Scientist: The target is the addiction module toxin RelE from Flavobacteriaceae.

Target sequence: MNYKLKILPRAKFDLKEIAVWYDEEVQKGLGKRFLSSVKREMALVQKNPLFFQTKYDNNKTVLVRNFPYLIHYEIINSHIVVKAVLHTARSPKNYPK

Starting nanobody, numbered sequentially along the chain: QVKLEESGGGLVQAGRSLRLSCAASEHLDRLYVMGWFRQAPGKERESVAVIFSDGGFTSYADSVKGRFTISRDNAKKTLYLQMNSLKPEDTAVYYCAAFNELNPRYVSWGQGTQVTVSS

Folding the sequences together gives this model.
């Protein structure tokens, strides 16, 4: 089965904000490395979409390799729906529904 | 606000080594990307090396890869920069920085320490 990615508006905003901050405040090029790692992790999820356990409600999380961020997603039909990208230290009250 | 204090700078001959230290006023183990930056006379401040809170990920400017190593000791609240095979172009004021990943508008800088590399 071939699962397609759907990145919701909040997750798009999260990715942009994180990448811009890394590139502009921390180190030029680091934001692009972050986005590349996100793309890599999502490709791995696409290969084995049901492998990861549900963490809360109907959502799963996967760590972005080399960065302290979790991708929050849900499997809905044949889509991987990316809802948010949040720092590992972020309080659960900021999690998507 | 985290207070940062650099030390270990000085005058050194090319090819030699220096180790910079940055003492922090509080624990840095969960919220901060730490980094070393430098500013040479007449140039913009540039990122040299960064290290993430988990200590596993580091990133270096191309000009220092293979020569410089960033590390952190969270128990001692200290960030280090080991600078090997120093070159005259490494001459700059070196700054320690702490970037709060949960509050991105919050960044702390040290006062800087001078590194001068003579040929």
């Amino acid at each position: 089965m071939n699962y397609k990615l759907k990145i919701l508006p909040r997750a798009k905003f999260d990715l942009k904000e994180i990448a811009v901050w890394y590139d502009e405040e921390v180190q030029k090029g680091l934001g692009k490395r972050f986005l590349s790692s996100v793309k890599r992790e999502m490709a791995l999820v696409q290969k084995n979409p049901l492998f990861f356990q549900t963490k809360y409600d109907n959502n799963k999380t996967v760590l972005v390799r080399n960065f302290p961020y979790l991708i929050h997603y849900e499997i809905i039909n044949s889509h991987i729906v990316v809802k948010a990208v949040l720092h590992t230290a972020r309080s659960p009250k900021n999690y998507p529904k | 606000q985290v207070k940062l204090e650099e030390s270990g700078g000085g005058l050194v001959q090319a090819g030699r080594s220096l180790r910079l230290s940055c003492a922090a006023s509080e624990h840095l183990d969960r919220l901060y990307v730490m980094g070393w930056f430098r500013q040479a006379p007449g140039k913009e401040r540039e990122s040299v090396a960064v290290i993430f809170s988990d200590g596993g990920f580091t990133s270096y400017a191309d000009s220092v890869k293979g020569r410089f190593t960033i590390s952190r000791d969270n128990a001692k609240k200290t960030l280090y920069l080991q600078m090997n095979s120093l070159k005259p172009e490494d001459t700059a004021v070196y700054y320690c920085a702490a970037f709060n990943e949960l509050n991105p508008r919050y960044v702390s800088w040290g006062q800087g320490t001078q590194v001068t590399v003579s040929s």

Colleague: All the structures and binding effects here come from computational prediction, not laboratory measurement.

Scientist: Is the binder predicted to bind better or worse after F99L, in CDR3?

Colleague: Better, so this becomes the working design. Phe99 lies against the target's helical residues Trp21, Glu25 and Val26. Leucine keeps only Trp21, while the binder's Glu101 gains packing against target Tyr22. The smaller side chain may let the loop settle differently.

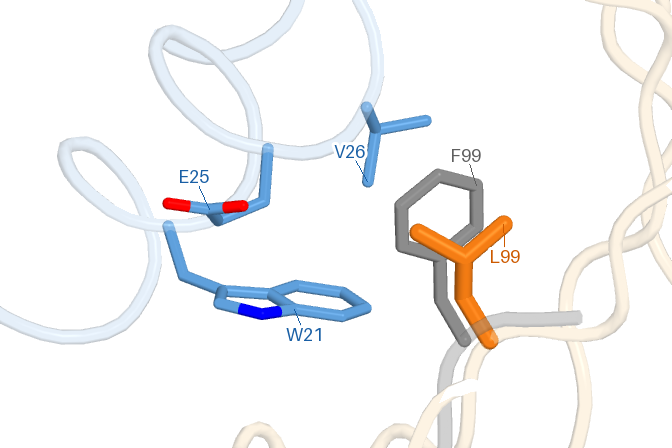
F99L beside Trp21, Glu25 and Val26, with the old side chain gray, the new one orange and target residues blue. Throughout, dashed lines are the polar contacts of just the one model drawn; a bond that most other predictions lack is treated as absent in the text.

Scientist: Do F52I and S59Y in CDR2, with L102E in CDR3, look favourable or unfavourable for binding?

Colleague: Strongly unfavourable, with no reliable complex predicted. In the working design, Phe52 nestles among target Tyr22, Leu30, Phe67 and Pro68, Ser59 hydrogen-bonds to target Gln27 and Arg33, and Leu102 rests on target His87 and Ala89. Removing a ring, enlarging a serine or charging a hydrophobic contact could each be responsible.

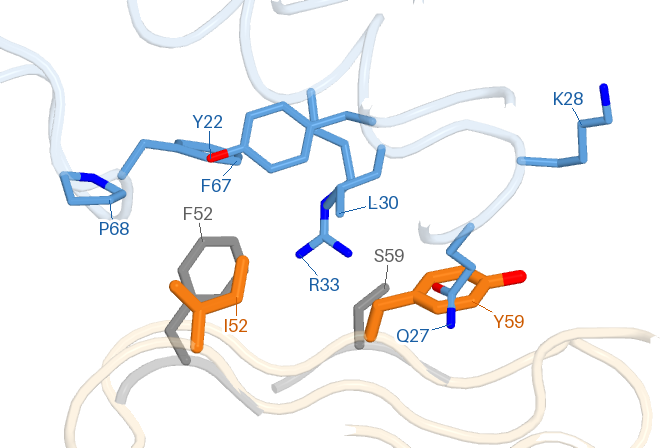
F52I and S59Y laid onto the earlier pose, near target Tyr22, Gln27, Leu30, Arg33, Phe67 and Pro68.

Scientist: Would L31Y, in CDR1, be a predicted gain or loss?

Colleague: Neither, so leucine stays. Leu31 only grazes target His87, whereas tyrosine reaches target Ala89. The binder's Glu101 gains a hydrogen bond to His87 but loses its packing on Tyr22, and Leu102 loses Ala89. These exchanges seem to cancel.

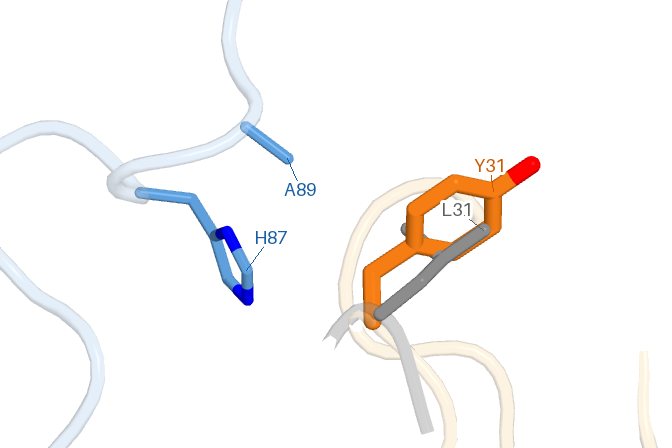
L31Y beside target His87 and Ala89.

Scientist: How would you classify F57Q, in CDR2, for predicted affinity: enhancing, neutral or detrimental?

Colleague: Severely detrimental. Phe57 covers target Leu30, Arg33, Asn66 and Phe67, and with glutamine the binder has no dependable placement. A polar amide is probably a poor cover for that partly hydrophobic surface.

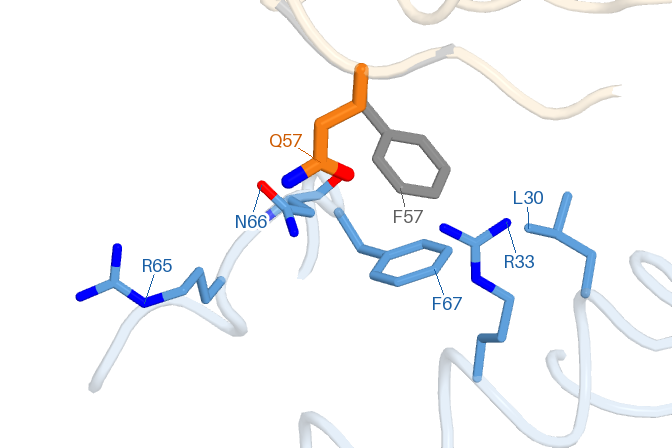
F57Q laid onto the earlier pose, near target Leu30, Arg33, Asn66 and Phe67.

Scientist: Should the L102S candidate bind less or more avidly than the working design?

Colleague: Far less avidly, by prediction. Leu102 leans on the target's His87 and Ala89, where a strand gives way to a loop. Serine yields no convincing complex, suggesting that this position needs more nonpolar bulk.

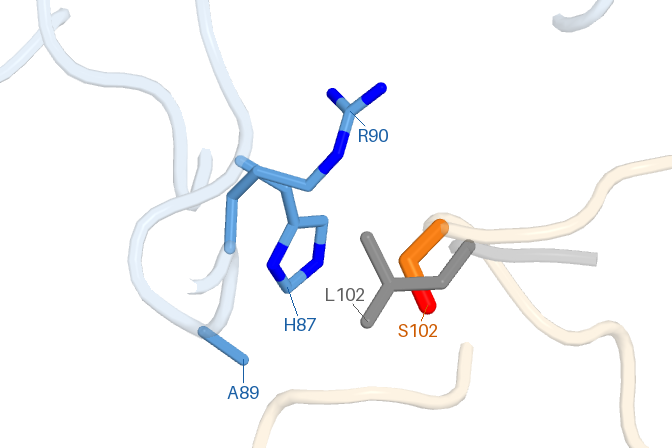
L102S beside target His87, Ala89 and Arg90.

Scientist: Is binding expected to be better or worse with S59Q and E101Y together?

Colleague: Much worse, and the docking becomes uncertain. The binder's Ser59 normally bonds to target Gln27 and Arg33, while Glu101 sits against target Trp21, Tyr22 and His87 and hydrogen-bonds to Tyr22. Larger side chains could disrupt either arrangement, and I can't separate their effects.

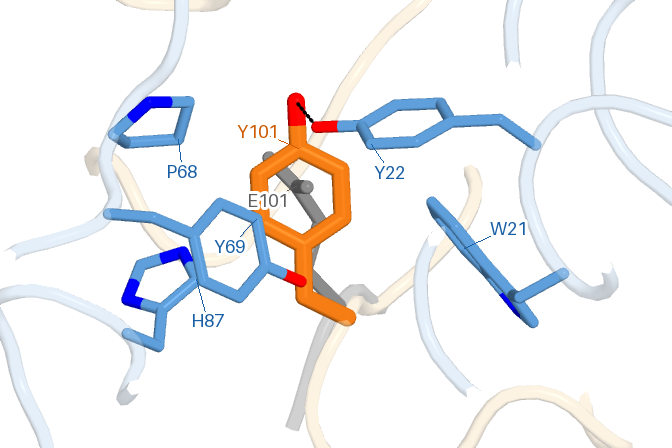
E101Y among target Trp21, Tyr22, Pro68, Tyr69 and His87.

Scientist: Is P104R, in CDR3, predicted to be favourable or unfavourable?

Colleague: Favourable, and it joins Leu99 in the working design. Proline simply rests on target Trp21. Arginine keeps that packing, adds a backbone hydrogen bond with Trp21 and reaches target Tyr69 for another hydrogen bond. A long side chain with a polar tip plausibly suits this site because it can serve both aromatic residues.

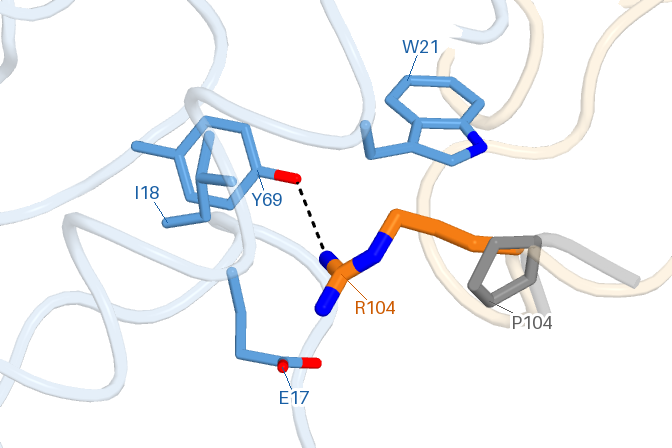
P104R near target Glu17, Ile18, Trp21 and Tyr69.

Scientist: Does S59W come out as a gain or a loss for binding?

Colleague: A large predicted loss. Ser59 bonds to target Gln27 through both backbone and side chain, and also to target Arg33. Tryptophan leaves no trustworthy binding pose. It lacks the hydroxyl and is probably too bulky for such a close polar fit.

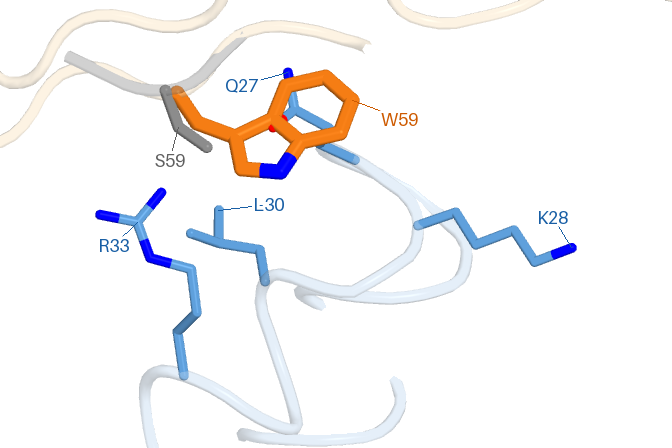
S59W laid onto the earlier pose, near target Gln27, Lys28, Leu30 and Arg33.

Scientist: Is the modelled effect of N100S, in CDR3, enhancing, neutral or detrimental?

Colleague: Detrimental, so asparagine stays. Both side chains merely brush target Trp21, which explains little. The binder's neighbouring Leu99, which now touches target Glu25, loses that contact, so Asn100 may help shape the loop.

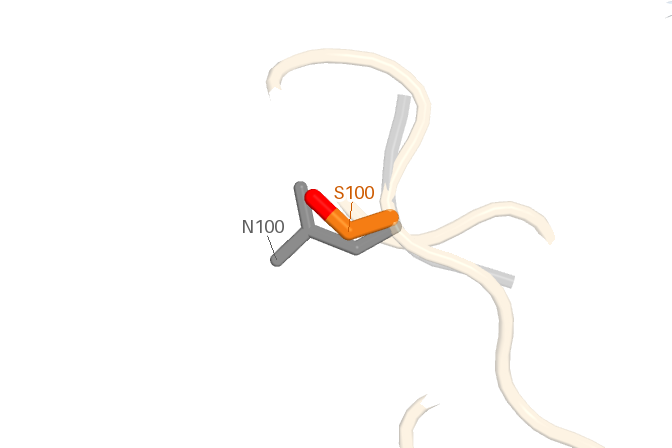
N100S, with no target residue close enough to be drawn.

Scientist: With L99V and R104P, would you expect less or more avid binding?

Colleague: Far less avid, with no credible complex predicted. The working design's Leu99 touches target Trp21, Glu25 and Val26, and Arg104 bonds to Trp21 and Tyr69. An earlier working design docked with Pro104 and differs from this candidate only at 99, which implicates valine. It may be too short, or its branching near the backbone may distort the loop.

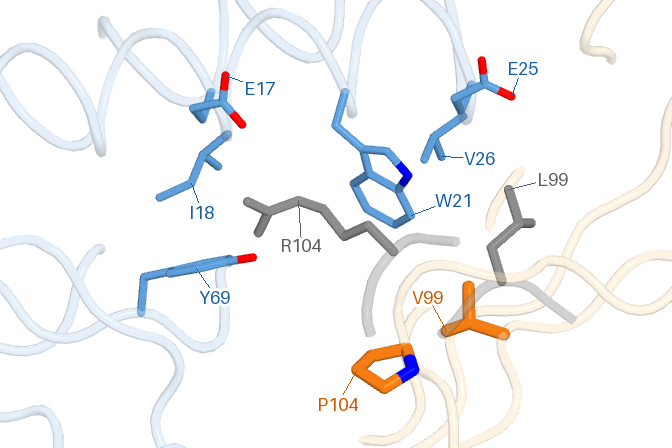
L99V and R104P laid onto the earlier pose, near target Ile18, Trp21, Glu25, Val26 and Tyr69.

Scientist: Does the prediction get better or worse with L31S and L102I?

Colleague: Better, and both mutations are carried forward. Ile102 meets target His87, Ala89 and Arg90, just as leucine does in the preceding design. Ser31 still skims His87 but no longer Ala89, and the binder's Arg104 loses its backbone bond to Trp21. These contacts don't explain the improvement, and neither mutation can be credited alone.

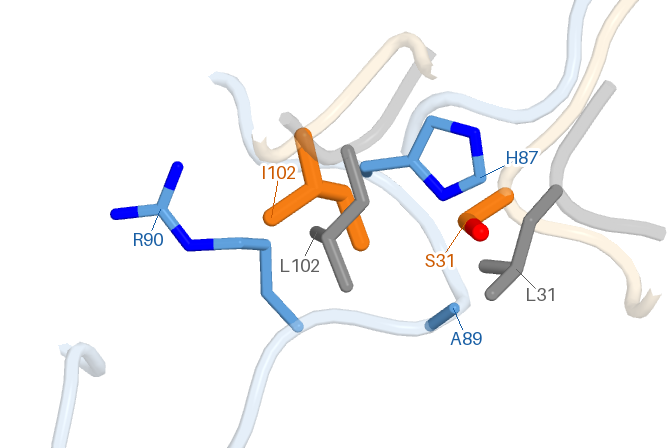
L31S and L102I beside target His87, Ala89 and Arg90.

Scientist: Are F57Y and L99W together favourable or unfavourable in the model?

Colleague: Unfavourable, so neither is kept. Tyr57 retains phenylalanine's contacts with target Asn66 and Phe67 but loses Arg33. Trp99 keeps leucine's contacts with target Trp21 and Glu25, adds Val26 and hydrogen-bonds to the Glu25 backbone. Either mutation could carry the cost, but extra contacts evidently don't guarantee a better design.

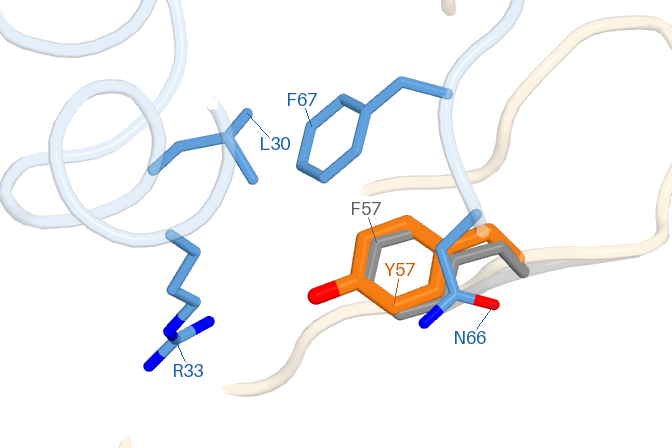
F57Y beside target Leu30, Arg33, Asn66 and Phe67.

Scientist: Would V33I, in CDR1, be a gain or a loss for predicted binding?

Colleague: Neither, and valine stays. The binder's Val33 touches target Val26, and isoleucine's extra carbon extends that to Trp21 and Tyr22. Glu101 also gains a hydrogen bond to target His87. The hydrophobic helix face seems to accept the added bulk without rewarding it.

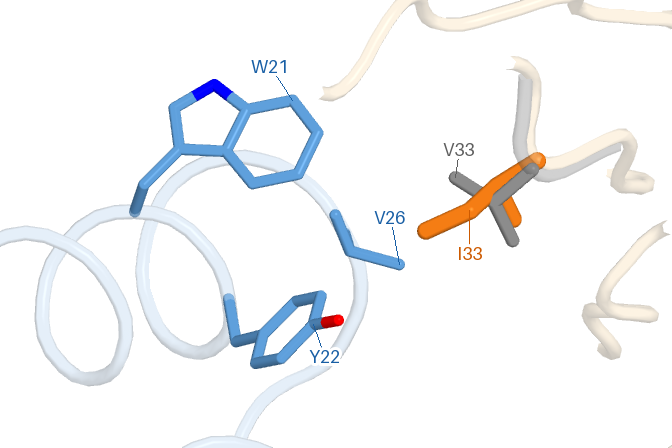
V33I beside target Trp21, Tyr22 and Val26.

Scientist: How does D54S, in CDR2, classify for computed affinity?

Colleague: Neutral, so it isn't adopted. Asp54 has no persistent contact with the target, and serine only brushes target Pro68. The negative charge appears dispensable in this design.

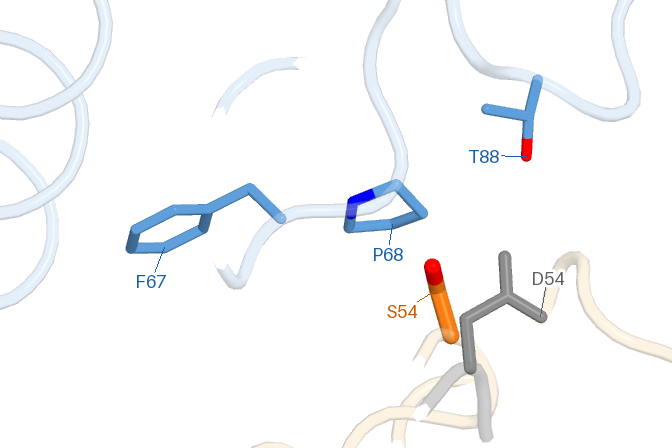
D54S near target Phe67, Pro68 and Thr88.

Scientist: Is a candidate combining V33I, S53L and L99F predicted to bind less or more avidly?

Colleague: More avidly, and all three enter the working design. Ile33 again spans target Trp21, Tyr22 and Val26. Phe99 keeps Trp21 and trades Glu25 for Val26, while position 53, in CDR2, makes no lasting contact as serine or leucine. Elsewhere, the binder's Asp54 now packs against Pro68 and bonds to Thr88, Glu101 bonds to His87, and Ile102 loses Ala89.

V33I alone was neutral, and leucine earlier beat phenylalanine at 99, so the preference there may depend on the surroundings. Leu53 might reposition CDR2, but no candidate isolates it.

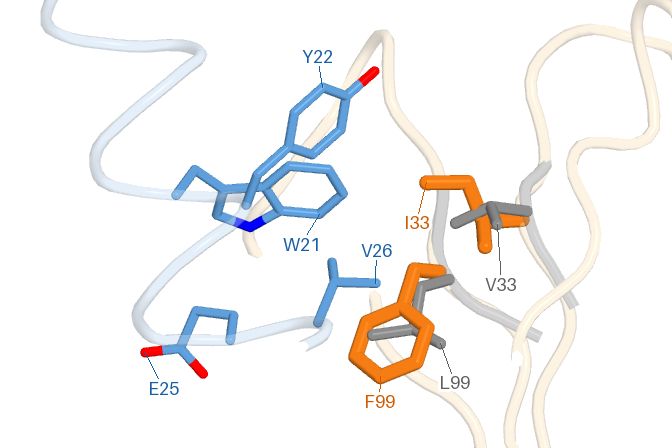
V33I and L99F beside target Trp21, Tyr22, Glu25 and Val26.

Scientist: Should binding be better or worse after F57L?

Colleague: Neither, it is predicted to be similar, and phenylalanine stays. Leucine preserves the contacts with target Asn66 and Phe67, and the binder's Ile102 regains Ala89. Given the result with glutamine, hydrophobic character seems to matter more here than an aromatic ring.

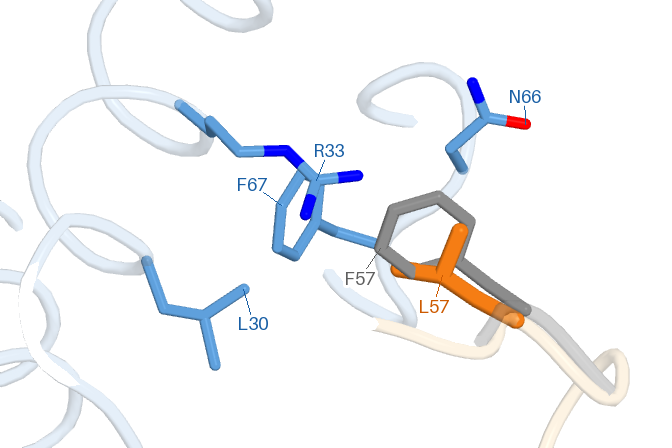
F57L beside target Leu30, Arg33, Asn66 and Phe67.

Scientist: Is S59I expected to be favourable or unfavourable?

Colleague: Strongly unfavourable. Serine's hydrogen bonds to target Gln27 and Arg33 give way to packing against target Leu30, and the binder's Phe57 loses Phe67. A nonpolar contact apparently cannot replace those bonds. As with tryptophan, size may also play a part.

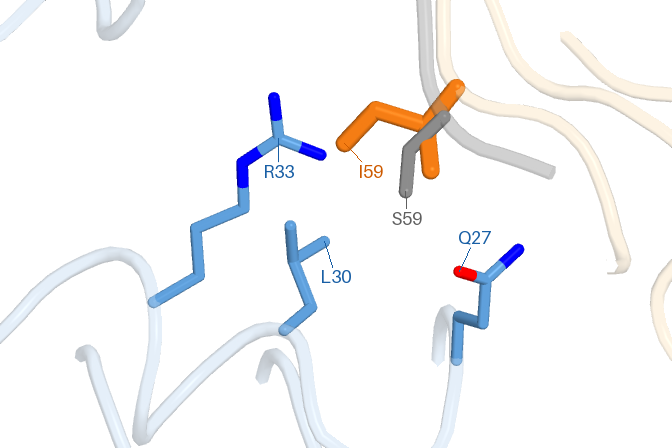
S59I beside target Gln27, Leu30 and Arg33.

Scientist: Is D54E a computed gain or loss?

Colleague: Neither, so aspartate remains. Both acids lie against target Pro68 and hydrogen-bond to Thr88. This site seems to have room for the longer side chain, which adds nothing new.

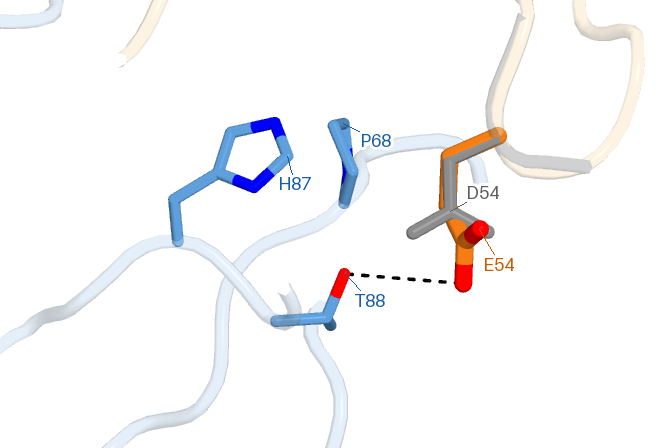
D54E beside target Pro68, His87 and Thr88.

Scientist: Would I102D be enhancing, neutral or detrimental to predicted affinity?

Colleague: Detrimental, and it isn't kept. Ile102 packs against target His87 and Arg90, whereas aspartate holds no stable contact, even with that positive charge nearby. New packing of the binder's Asp54 on His87 and Glu101 on Tyr69 doesn't compensate. As with serine, the likely problem is lost hydrophobic surface.

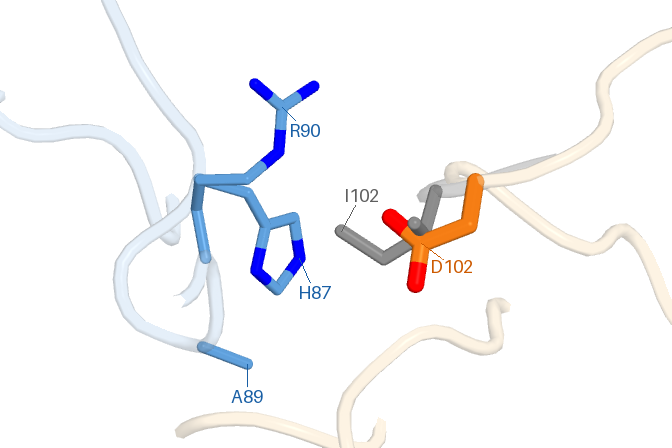
I102D beside target His87, Ala89 and Arg90.

Scientist: Which design comes out best overall?

Colleague: The one carrying L31S, V33I, S53L, L102I and P104R, with position 99 back to phenylalanine. It has a confidently modelled interface and is predicted to bind far better than the starting nanobody.

Its sequence is: QVKLEESGGGLVQAGRSLRLSCAASEHLDRSYIMGWFRQAPGKERESVAVIFLDGGFTSYADSVKGRFTISRDNAKKTLYLQMNSLKPEDTAVYYCAAFNEINRRYVSWGQGTQVTVSS

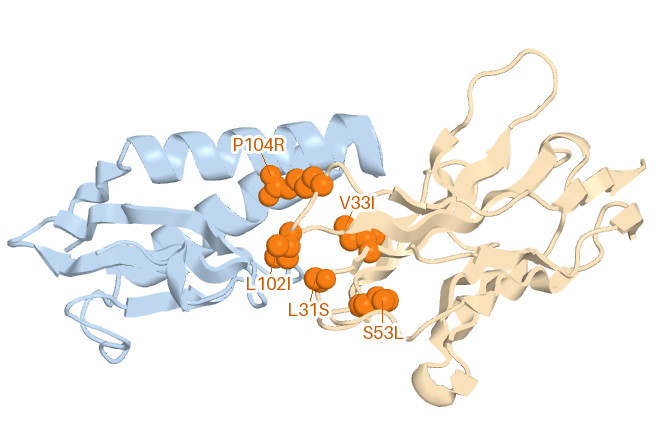
The final complex, with the target pale blue, the binder pale orange and side chains that differ from the start as orange spheres.

Scientist: What does this target want from a binder?

Colleague: The predictions favor hydrophobic packing with a few well-placed hydrogen bonds. The binder's Ile33 and Phe99 cover the target helix around Trp21 and Val26, and Phe52 fills the patch formed by Tyr22, Leu30, Phe67 and Pro68, though it was never changed alone. Leucine or phenylalanine can serve at binder positions 57 and 99, and leucine or isoleucine at 102, against target His87 and Arg90.

On the polar side, they favor keeping the small Ser59 for target Gln27 and Arg33, and placing arginine at 104 to span Trp21 and Tyr69. Glu101 bonds to target Tyr22, Tyr69 and His87, and framework Ser47 to Gln27 and the Val26 backbone, though neither is tested in isolation. Asn100 is worth retaining despite its minimal contact, while binder positions 31 and 54 look more tolerant.

The changes to avoid are larger residues at 59, glutamine at 57, small polar or acidic residues at 102, and valine at 99.